Reading a nanobody's interface with a bacterial glycoside hydrolase

The starting design is a nanobody that rests all three CDR loops against a bacterial glycoside hydrolase family protein, possibly a single domain of it. None of these binders has been made or assayed, and all structures and outcomes are computed.

Target: MLSKKLVRYANSAVSCIYVPISAKMLASFIDFNYNVGEYRFCHSSTVELLNKREYEAACEGMRKYTLSG

Starting nanobody: EVQLVESGGGLVQPGGSLRLSCAASGRTSGVIGMGWYRQAPGKGRELVAGITVIKGTTGYADSVKGRFTISRDNAKNTLYLQMNSLRPEDTAVYYCAFALINLDEDDDEPYEYWGQGTLVTVSS

Modelled complex:
């Protein structure tokens, strides 16, 4: 179910990323954003690394926040 | 498809300034961010500055913070890089890039467009 909150978190994730991402990455970032909130997501080391094109490092850090991951 | 053309490069003395432009034409729907990158001889391409489409949030490489400013003109589909206090180590070919979300479920590669580059030489 796509809630209004979930749509806002998707927009938040897109709003602080200026490097290309895949649909799979976007889904993970929406989940991350939902769990920690917009401010913390956009100022996280995950987004910092991602915007430096350090995709592997960004994804590794994100695994700590995904459930069952 | 998006076409990107950089301009504004040239030869400048240390301490000087240049302003790079990146003119975009074509369909820009789906673009989430834009950036300037540079590649010095014998080195890899590195991020210089980026800016997001929705909020205009900017980021800079540590080596250029306080000296370079990224900006855009949405009405003209143009991205700018103002470069001040230039140093010889800023010598490189500068490229602009537009970043998208890759929605092709069969392809996990990021989707982006690049310009052909403009040369900046900082030398006395």
């Amino acid at each position: 179910m796509l809630s209004k909150k979930l749509v806002r978190y998707a927009n938040s994730a897109v709003s602080c990323i200026y490097v290309p991402i895949s649909a799979k990455m976007l889904a993970s970032f929406i989940d991350f954003n939902y769990n920690v909130g917009e401010y913390r997501f956009c100022h996280s080391s995950t987004v910092e690394l991602l915007n430096k094109r350090e995709y592997e490092a960004a994804c590794e850090g994100m695994r700590k926040y995904t459930l069952s991951g | 498809e998006v076409q990107l053309v950089e301009s504004g490069g040239g030869l400048v003395q240390p301490g000087g300034s240049l302003r790079l432009s990146c003119a975009a034409s074509g369909r820009t729907s789906g673009v989430i961010g834009m950036g300037w990158y540079r590649q010095a001889p014998g080195k890899g391409r590195e991020l210089v500055a980026g800016i997001t489409v929705i909020k205009g949030t900017t980021g800079y490489a540590d080596s250029v913070k306080g000296r370079f400013t990224i900006s855009r003109d949405n009405a003209k589909n143009t991205l700018y890089l103002q470069m001040n206090s230039l140093r010889p180590e800023d010598t490189a070919v500068y490229y602009c890039a537009f970043a998208l979300i890759n929605l092709d479920e069969d392809d996990d590669e990021p989707y982006e467009y690049w310009g052909q580059g403009t040369l900046v030489t900082v030398s006395s």

Numbering runs sequentially along each chain, with no antibody scheme. The binder gathers around the target stretch from Val14 to Lys24, where a loop links two helices. CDR1 touches target Val14 and Ile21, CDR2 covers Ser15 through Tyr18, and CDR3 hydrogen-bonds to the backbone of Ile21 and Ala23. Binder Lys55, Asp108 and Glu112 form salt bridges with target Glu38, Lys24 and Arg53, respectively. Each variant edits the running best, initially this design, and its edits carry forward only if predicted binding improves.

Problem: Binder Ile32 lies against target Val14 and Ile21, and binder Leu100 shares a backbone hydrogen bond with Ile21. State whether I32V/L100W is favourable or unfavourable for predicted binding.

Solution: Unfavourable. Val32 only grazes target Ile17, while Trp100 brushes Pro20 and Ile21 without the hydrogen bond. Either the reduced packing or the missing bond could be responsible.

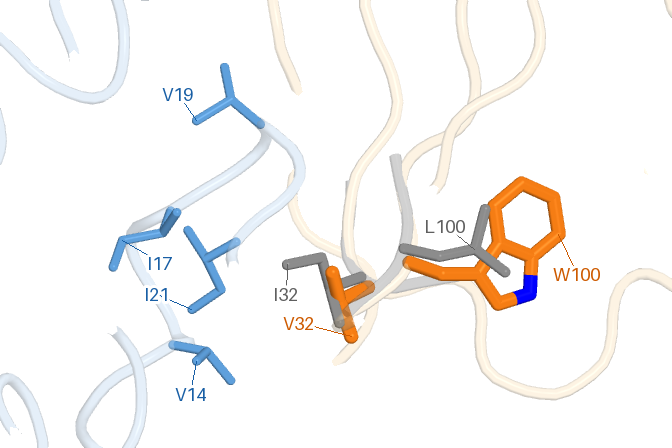
I32V/L100W near target Val14, Ile17 and Ile21, with old side chains gray, new ones orange and target residues blue. In every panel, a dashed line is a polar contact in that particular model; the text follows the consensus of the predictions, so the two can differ.

Problem: Binder Gly59 in CDR2 skims target Tyr18. If the running best acquires G59S along with I32V at the Val14 and Ile21 contact, which direction would predicted binding move?

Solution: Sharply downward, most likely. No reliable bound arrangement emerges. Valine may leave the hydrophobic patch underfilled, and serine may crowd a spot that suits glycine.

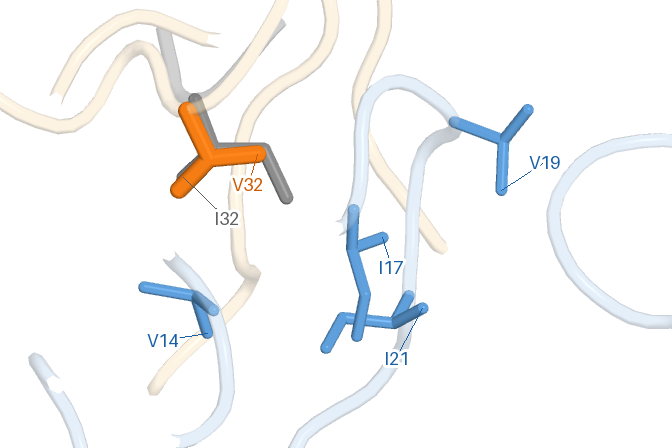
I32V beside target Val14, Ile17, Val19 and Ile21.

Problem: In CDR3, Ala99 rests on target Val19 and Pro20, and Tyr111 brushes Pro20. Is the A99P/Y111K variant a stronger predicted binder than the running best?

Solution: No, weaker. Pro99 keeps both contacts and adds target Tyr18, while Lys111 still brushes Pro20. The contacts do not explain the decline.

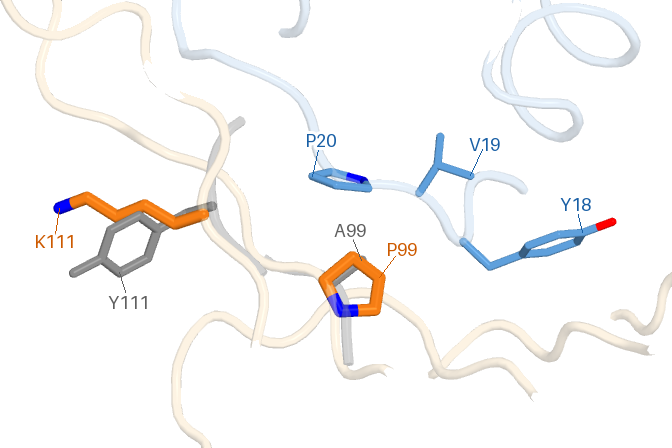
A99P/Y111K with target Tyr18, Val19 and Pro20.

Problem: A99R/N102Y/D108V replaces the alanine on target Val19 and Pro20, the asparagine bonded to the Ile21 and Ala23 backbone, and the aspartate paired with Lys24. State whether it is favourable or unfavourable.

Solution: Very unfavourable, by prediction. The binder cannot be placed with confidence. Arginine may be too large for alanine's space, and valine cannot form the salt bridge, but the effects are not separated.

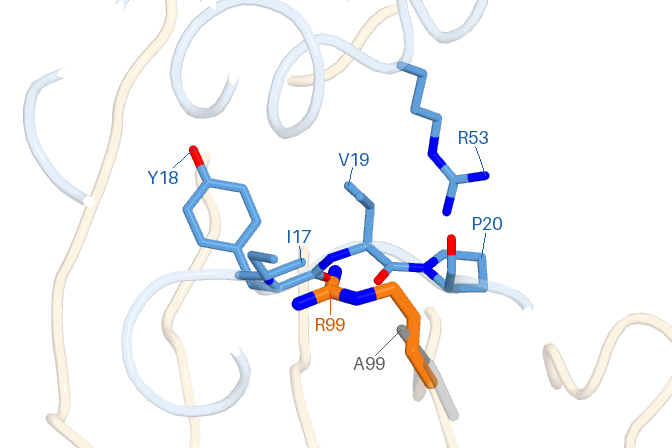
A99R overlaid on the earlier pose, near target Tyr18, Val19, Pro20 and Arg53.

Problem: In CDR2, Ile54 contacts target Ser15, and Thr57 lightly touches Ser15 and Tyr18. Supposing the running best acquires I54L/T57I, which way would predicted binding move?

Solution: Upward, most likely, and this becomes the running best. Leu54 reaches target Asn11 as well as Ser15, and Ile57 settles against Cys16, although binder Leu47 loses its packing with Tyr18. Leucine's different branching and isoleucine's larger nonpolar surface may both improve the fit around the helix end.

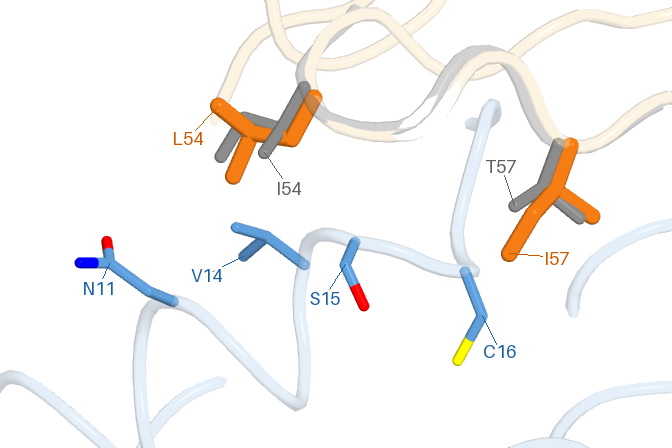
I54L/T57I beside target Asn11, Ser15 and Cys16.

Problem: Binder Leu54 now spans target Asn11 and Ser15. Is the L54P variant expected to bind more strongly than the running best?

Solution: No, much more weakly. Its position on the target becomes uncertain. Proline lacks leucine's reach and restricts the backbone, so it probably disturbs both the contact and the shape of CDR2.

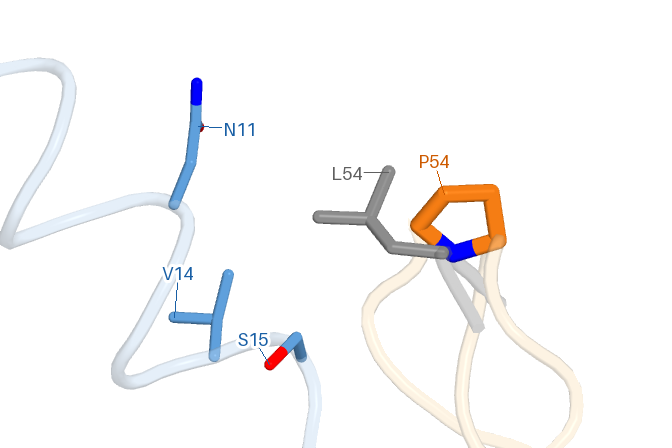
L54P overlaid on the earlier pose, near target Asn11, Val14 and Ser15.

Problem: Binder Ile51 and Tyr111 make glancing contact with target Tyr18 and Pro20, respectively. State whether I51A/Y111F is favourable or unfavourable for predicted binding.

Solution: Strongly unfavourable, with no dependable complex. Such light contacts hardly explain the loss. Ile51 may support CDR2 from within the nanobody, though removing the tyrosine hydroxyl could also matter.

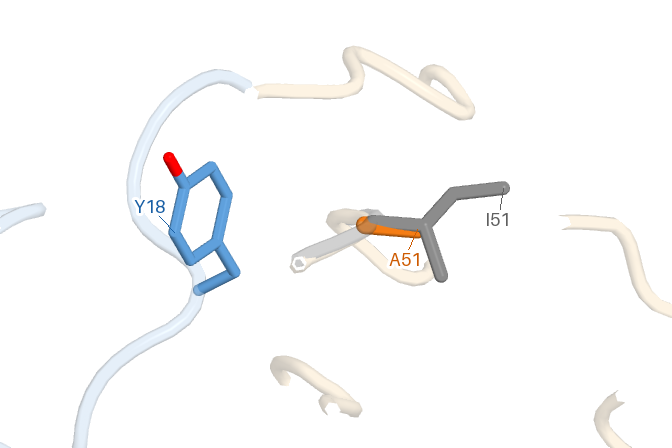
I51A overlaid on the earlier pose, beside target Tyr18.

Problem: Ile101 in CDR3 nestles against target Ile21 and Leu26. In a hypothetical where the running best acquires I101T, which direction would predicted binding move?

Solution: Far downward, most likely. Thr101 retains both neighbours and even adds a hydrogen bond to the Ile21 backbone. That bond apparently cannot compensate for putting a smaller, more polar side chain on a hydrophobic surface.

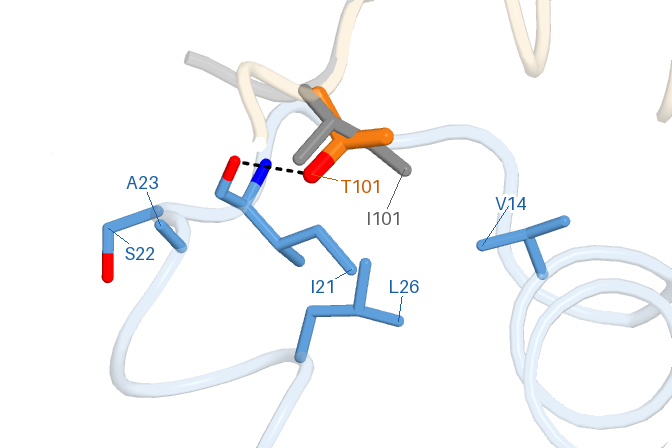
I101T among target Val14, Ile21 and Leu26.

Problem: Binder Gly50 skims target Tyr18, Thr52 hydrogen-bonds to the Ser15 backbone and covers Ser15 through Tyr18, and Ile101 meets Ile21 and Leu26. Is G50I/T52Y/I101V a stronger predicted binder than the running best?

Solution: No, far weaker, and its placement is unresolved. Two much larger side chains in CDR2 plausibly crowd the target loop, while valine may offer too little packing in CDR3.

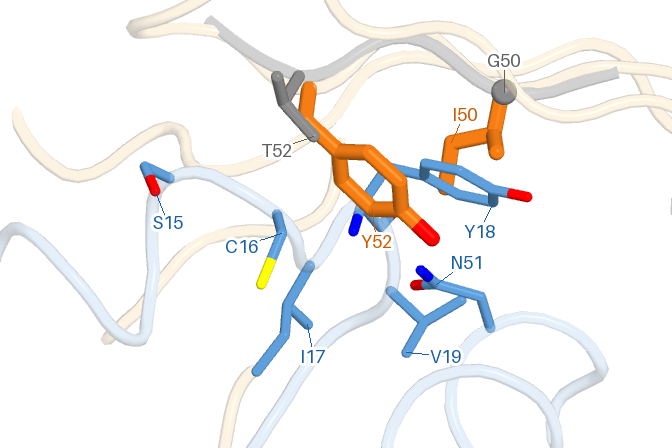
T52Y and G50I overlaid on the earlier pose, along target Ser15 through Val19.

Problem: G50I/I51V/I101L changes two CDR2 residues that graze target Tyr18, plus the isoleucine against target Ile21 and Leu26. State whether it is favourable or unfavourable for predicted binding.

Solution: Very unfavourable. No trustworthy complex results. The recurrence of G50I suggests that bulk fits poorly there, but its companions prevent firm blame.

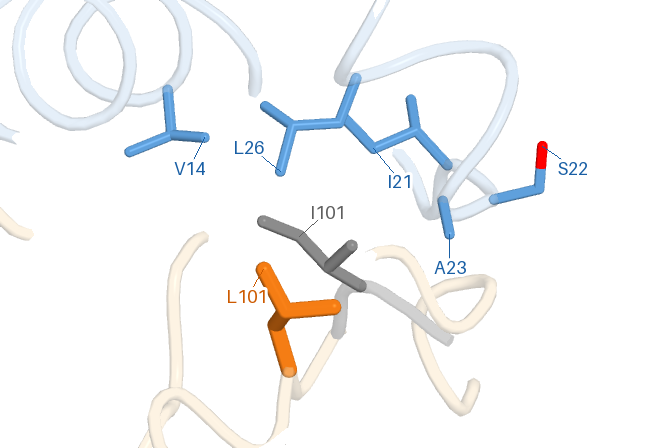
I101L overlaid on the earlier pose, near target Val14, Ile21 and Leu26.

Problem: Binder Ala99 still sits on target Val19 and Pro20. If the running best acquires A99P alone, where would predicted binding go?

Solution: Steeply downward, most likely. Pro99 holds the same contacts, and binder Pro110 gains one with target Ile21, so lost packing is no explanation. Proline may instead strain the base of CDR3, where it also removes a backbone hydrogen-bond donor.

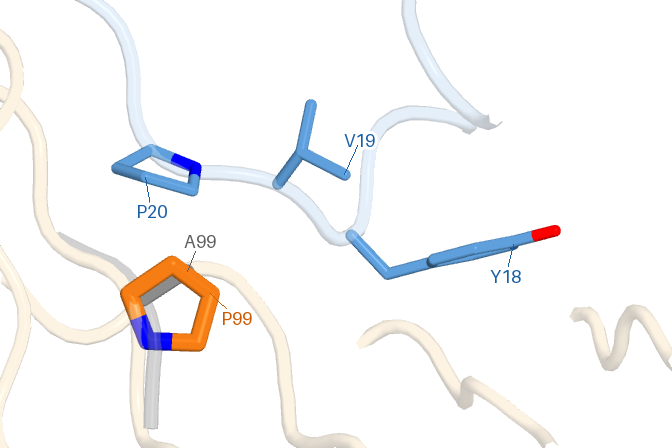
A99P beside target Tyr18, Val19 and Pro20.

Problem: Binder Gly59 brushes target Tyr18, Ala99 contacts Val19 and Pro20, and Ile101 contacts Ile21 and Leu26. Is G59A/A99G/I101L predicted to be stronger than the running best?

Solution: No, much weaker, with no clear binding geometry. Glycine removes a packing methyl group and may loosen CDR3, although either other edit could contribute.

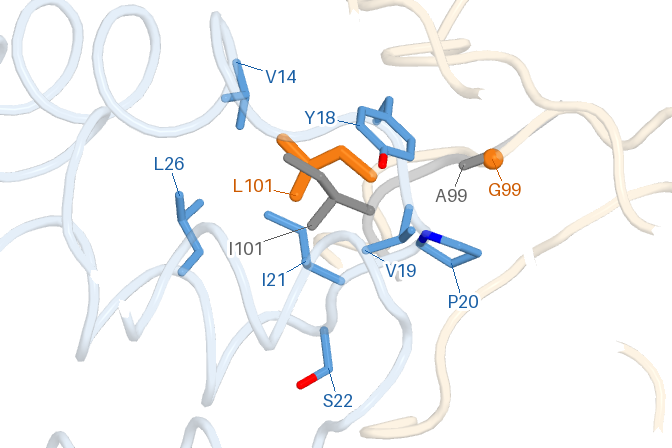
I101L and A99G with target Val19, Pro20, Ile21 and Leu26.

Problem: Binder Ile101 lies on target Ile21 and Leu26, Asn102 bonds to the Ile21 and Ala23 backbone, and Asp108 now only grazes Ser22 and Lys24. State whether I101W/N102D/D108N is favourable or unfavourable.

Solution: Heavily unfavourable for predicted binding. The new contacts cannot be assigned reliably. Tryptophan may overfill the hydrophobic site, and relocating a negative charge may unsettle the loop.

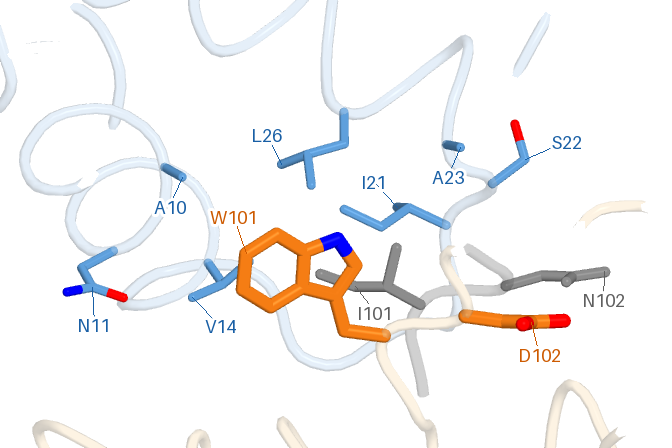
I101W and N102D near target Val14, Ile21, Ala23 and Leu26.

Problem: Binder Leu100 pairs its backbone with target Ile21, while Ile101 touches Ile21 and Leu26. Were the running best to acquire L100I/I101P, which direction would predicted binding move?

Solution: A long way downward, most likely. Ile100 loses the hydrogen bond and merely skims target Pro20 and Ile21, while Pro101 keeps Ile21 but loses Leu26. A beta-branched residue followed by proline may bend this segment out of alignment.

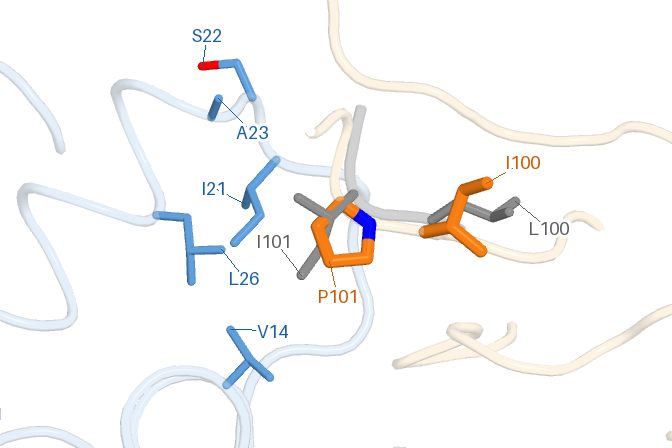
L100I/I101P near target Ile21, Ala23 and Leu26.

Problem: Binder Leu54 rests against target Asn11 and Ser15, and Asp108 lightly contacts Ser22 and Lys24. Is L54F/D108L a stronger predicted binder than the running best?

Solution: No, far weaker, and it finds no convincing position. The rigid ring may fit the helix poorly, or leucine may be unsuitable beside the target's charged lysine.

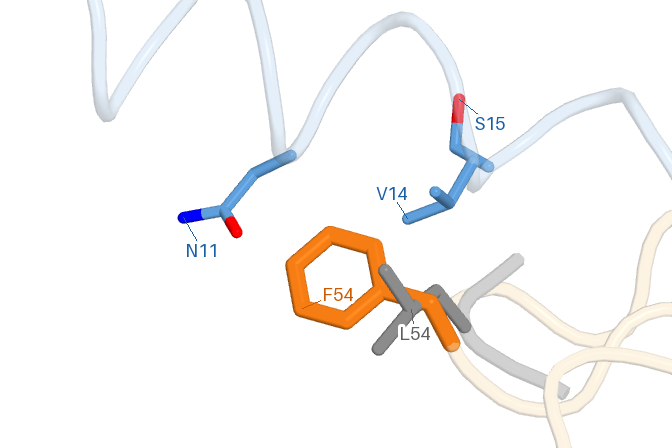
L54F beside target Asn11, Val14 and Ser15.

Problem: Binder Ile32 currently contacts target Val14, Gly33 grazes Ile17 and Tyr18, and Leu100 bonds to the Ile21 backbone. State whether I32L/G33P/L100F is favourable or unfavourable for predicted binding.

Solution: Strongly unfavourable. The bound arrangement is uncertain. Exchanging flexible glycine for constrained proline could reshape CDR1, but that edit is not isolated.

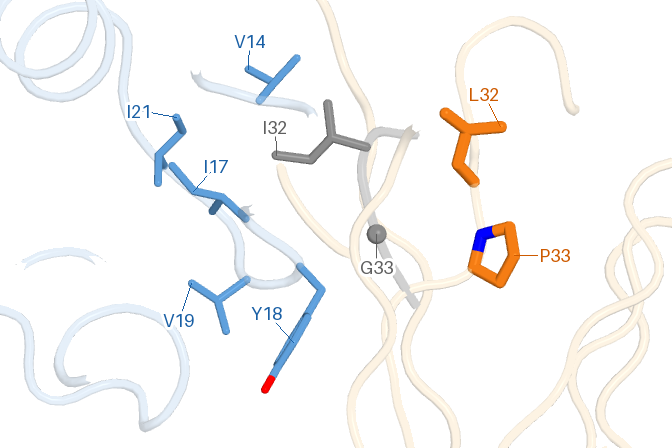
I32L and G33P overlaid on the earlier pose, near target Val14, Ile17 and Tyr18.

Problem: Binder Thr52 hydrogen-bonds to the target Ser15 backbone and lies along Ser15 through Tyr18. If the running best acquires T52S, which way would predicted binding move?

Solution: Upward, most likely, so T52S joins the running best. Ser52 preserves the hydrogen bond while its packing narrows to target Cys16. The hydroxyl seems to be the useful part, and dropping the methyl group may let CDR2 sit more comfortably.

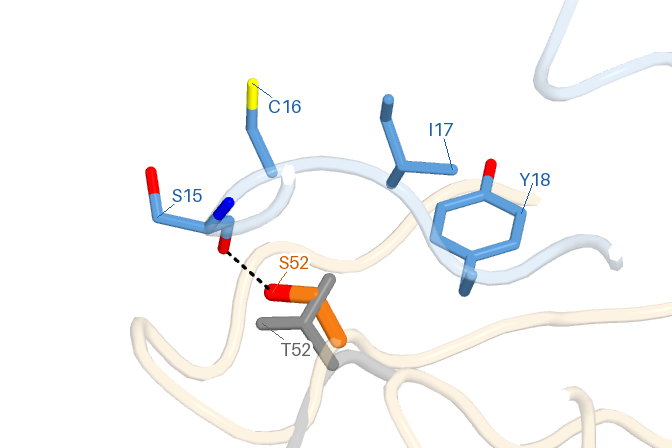
T52S with target Ser15, Cys16, Ile17 and Tyr18.

Problem: Binder Ser52 engages target Ser15 and Cys16, Ala99 rests on Val19 and Pro20, and Leu100 bonds to Ile21. Is S52R/A99V/L100I expected to be stronger than the running best?

Solution: No, much weaker, without a credible docked structure. Arginine replaces a compact hydroxyl-bearing side chain with a long, charged one that probably lacks room. Added branching near the CDR3 backbone may also interfere.

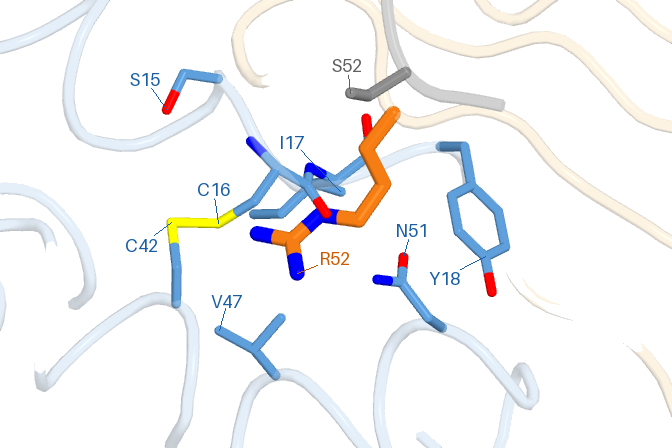
S52R overlaid on the earlier pose, near target Ser15 through Tyr18 and Cys42.

Problem: Binder Ile32 meets target Val14 and Ile21, Tyr111 brushes Pro20, and Glu112 contacts Pro20 while forming a salt bridge with target Arg53. State whether I32Y/Y111K/E112V is favourable or unfavourable for predicted binding.

Solution: Favourable, and all three edits are kept. Tyr32 lies across target Val14, Ile17 and Val19 and hydrogen-bonds to the backbone of Val19 and Ile21. Lys111 grazes target Ile21, and Val112 keeps Pro20 but gives up the salt bridge.

Elsewhere, target Arg53 gains a hydrogen bond from the binder's Arg45 backbone and packing from Leu47, but loses its hydrogen bond with Tyr37. Binder Lys55 adds packing against target Glu38, Ala99 leaves Val19, and Leu100 loses its bond to Ile21. Tyrosine's pairing of a broad ring with a hydroxyl plausibly outweighs these losses, although no edit can be credited alone.

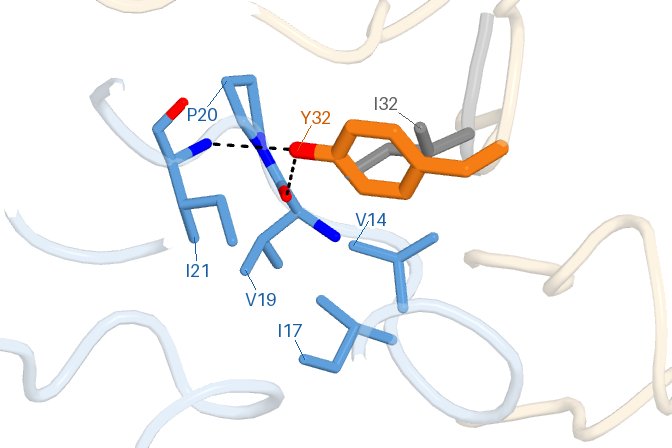
I32Y among target Val14, Ile17, Val19 and Ile21.

The best design overall carries I32Y/T52S/I54L/T57I/Y111K/E112V. Its interface is modelled with confidence, and it is predicted to bind far better than the start.

Final nanobody: EVQLVESGGGLVQPGGSLRLSCAASGRTSGVYGMGWYRQAPGKGRELVAGISVLKGITGYADSVKGRFTISRDNAKNTLYLQMNSLRPEDTAVYYCAFALINLDEDDDEPKVYWGQGTLVTVSS

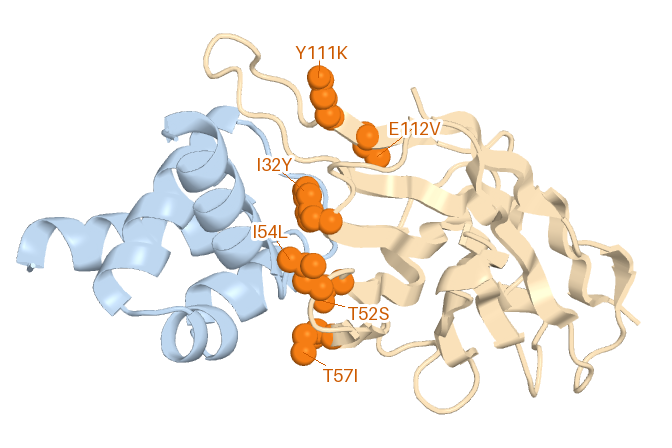
The whole final complex, with the target pale blue, the binder pale orange and side chains that differ from the start as orange spheres.

The predictions favour a binder that covers the target's largely nonpolar stretch from Val14 to Ile21 while hydrogen-bonding to its exposed backbone. Tyrosine at binder position 32 does both. In CDR2, they favour a small hydroxyl side chain at 52 and aliphatic ones at 54 and 57, around target Asn11, Ser15 and Cys16. In CDR3, they favour keeping alanine at 99, which joins Pro110 and Val112 around target Pro20, and isoleucine at 101, which ends up against target Ala10 and Val14. Binder Lys55 and Asp108 supply opposite charges for target Glu38 and Lys24, while the framework holds target Arg53 without a salt bridge.

Single edits argue against proline at binder positions 54 and 99 and threonine at 101. Combined edits suggest, less certainly, avoiding bulk at 50, 52, 59 and 99, shortening at 32 or 51, and replacement of Leu100. Throughout, the predictions appear to reward fit and loop shape more than added contacts alone.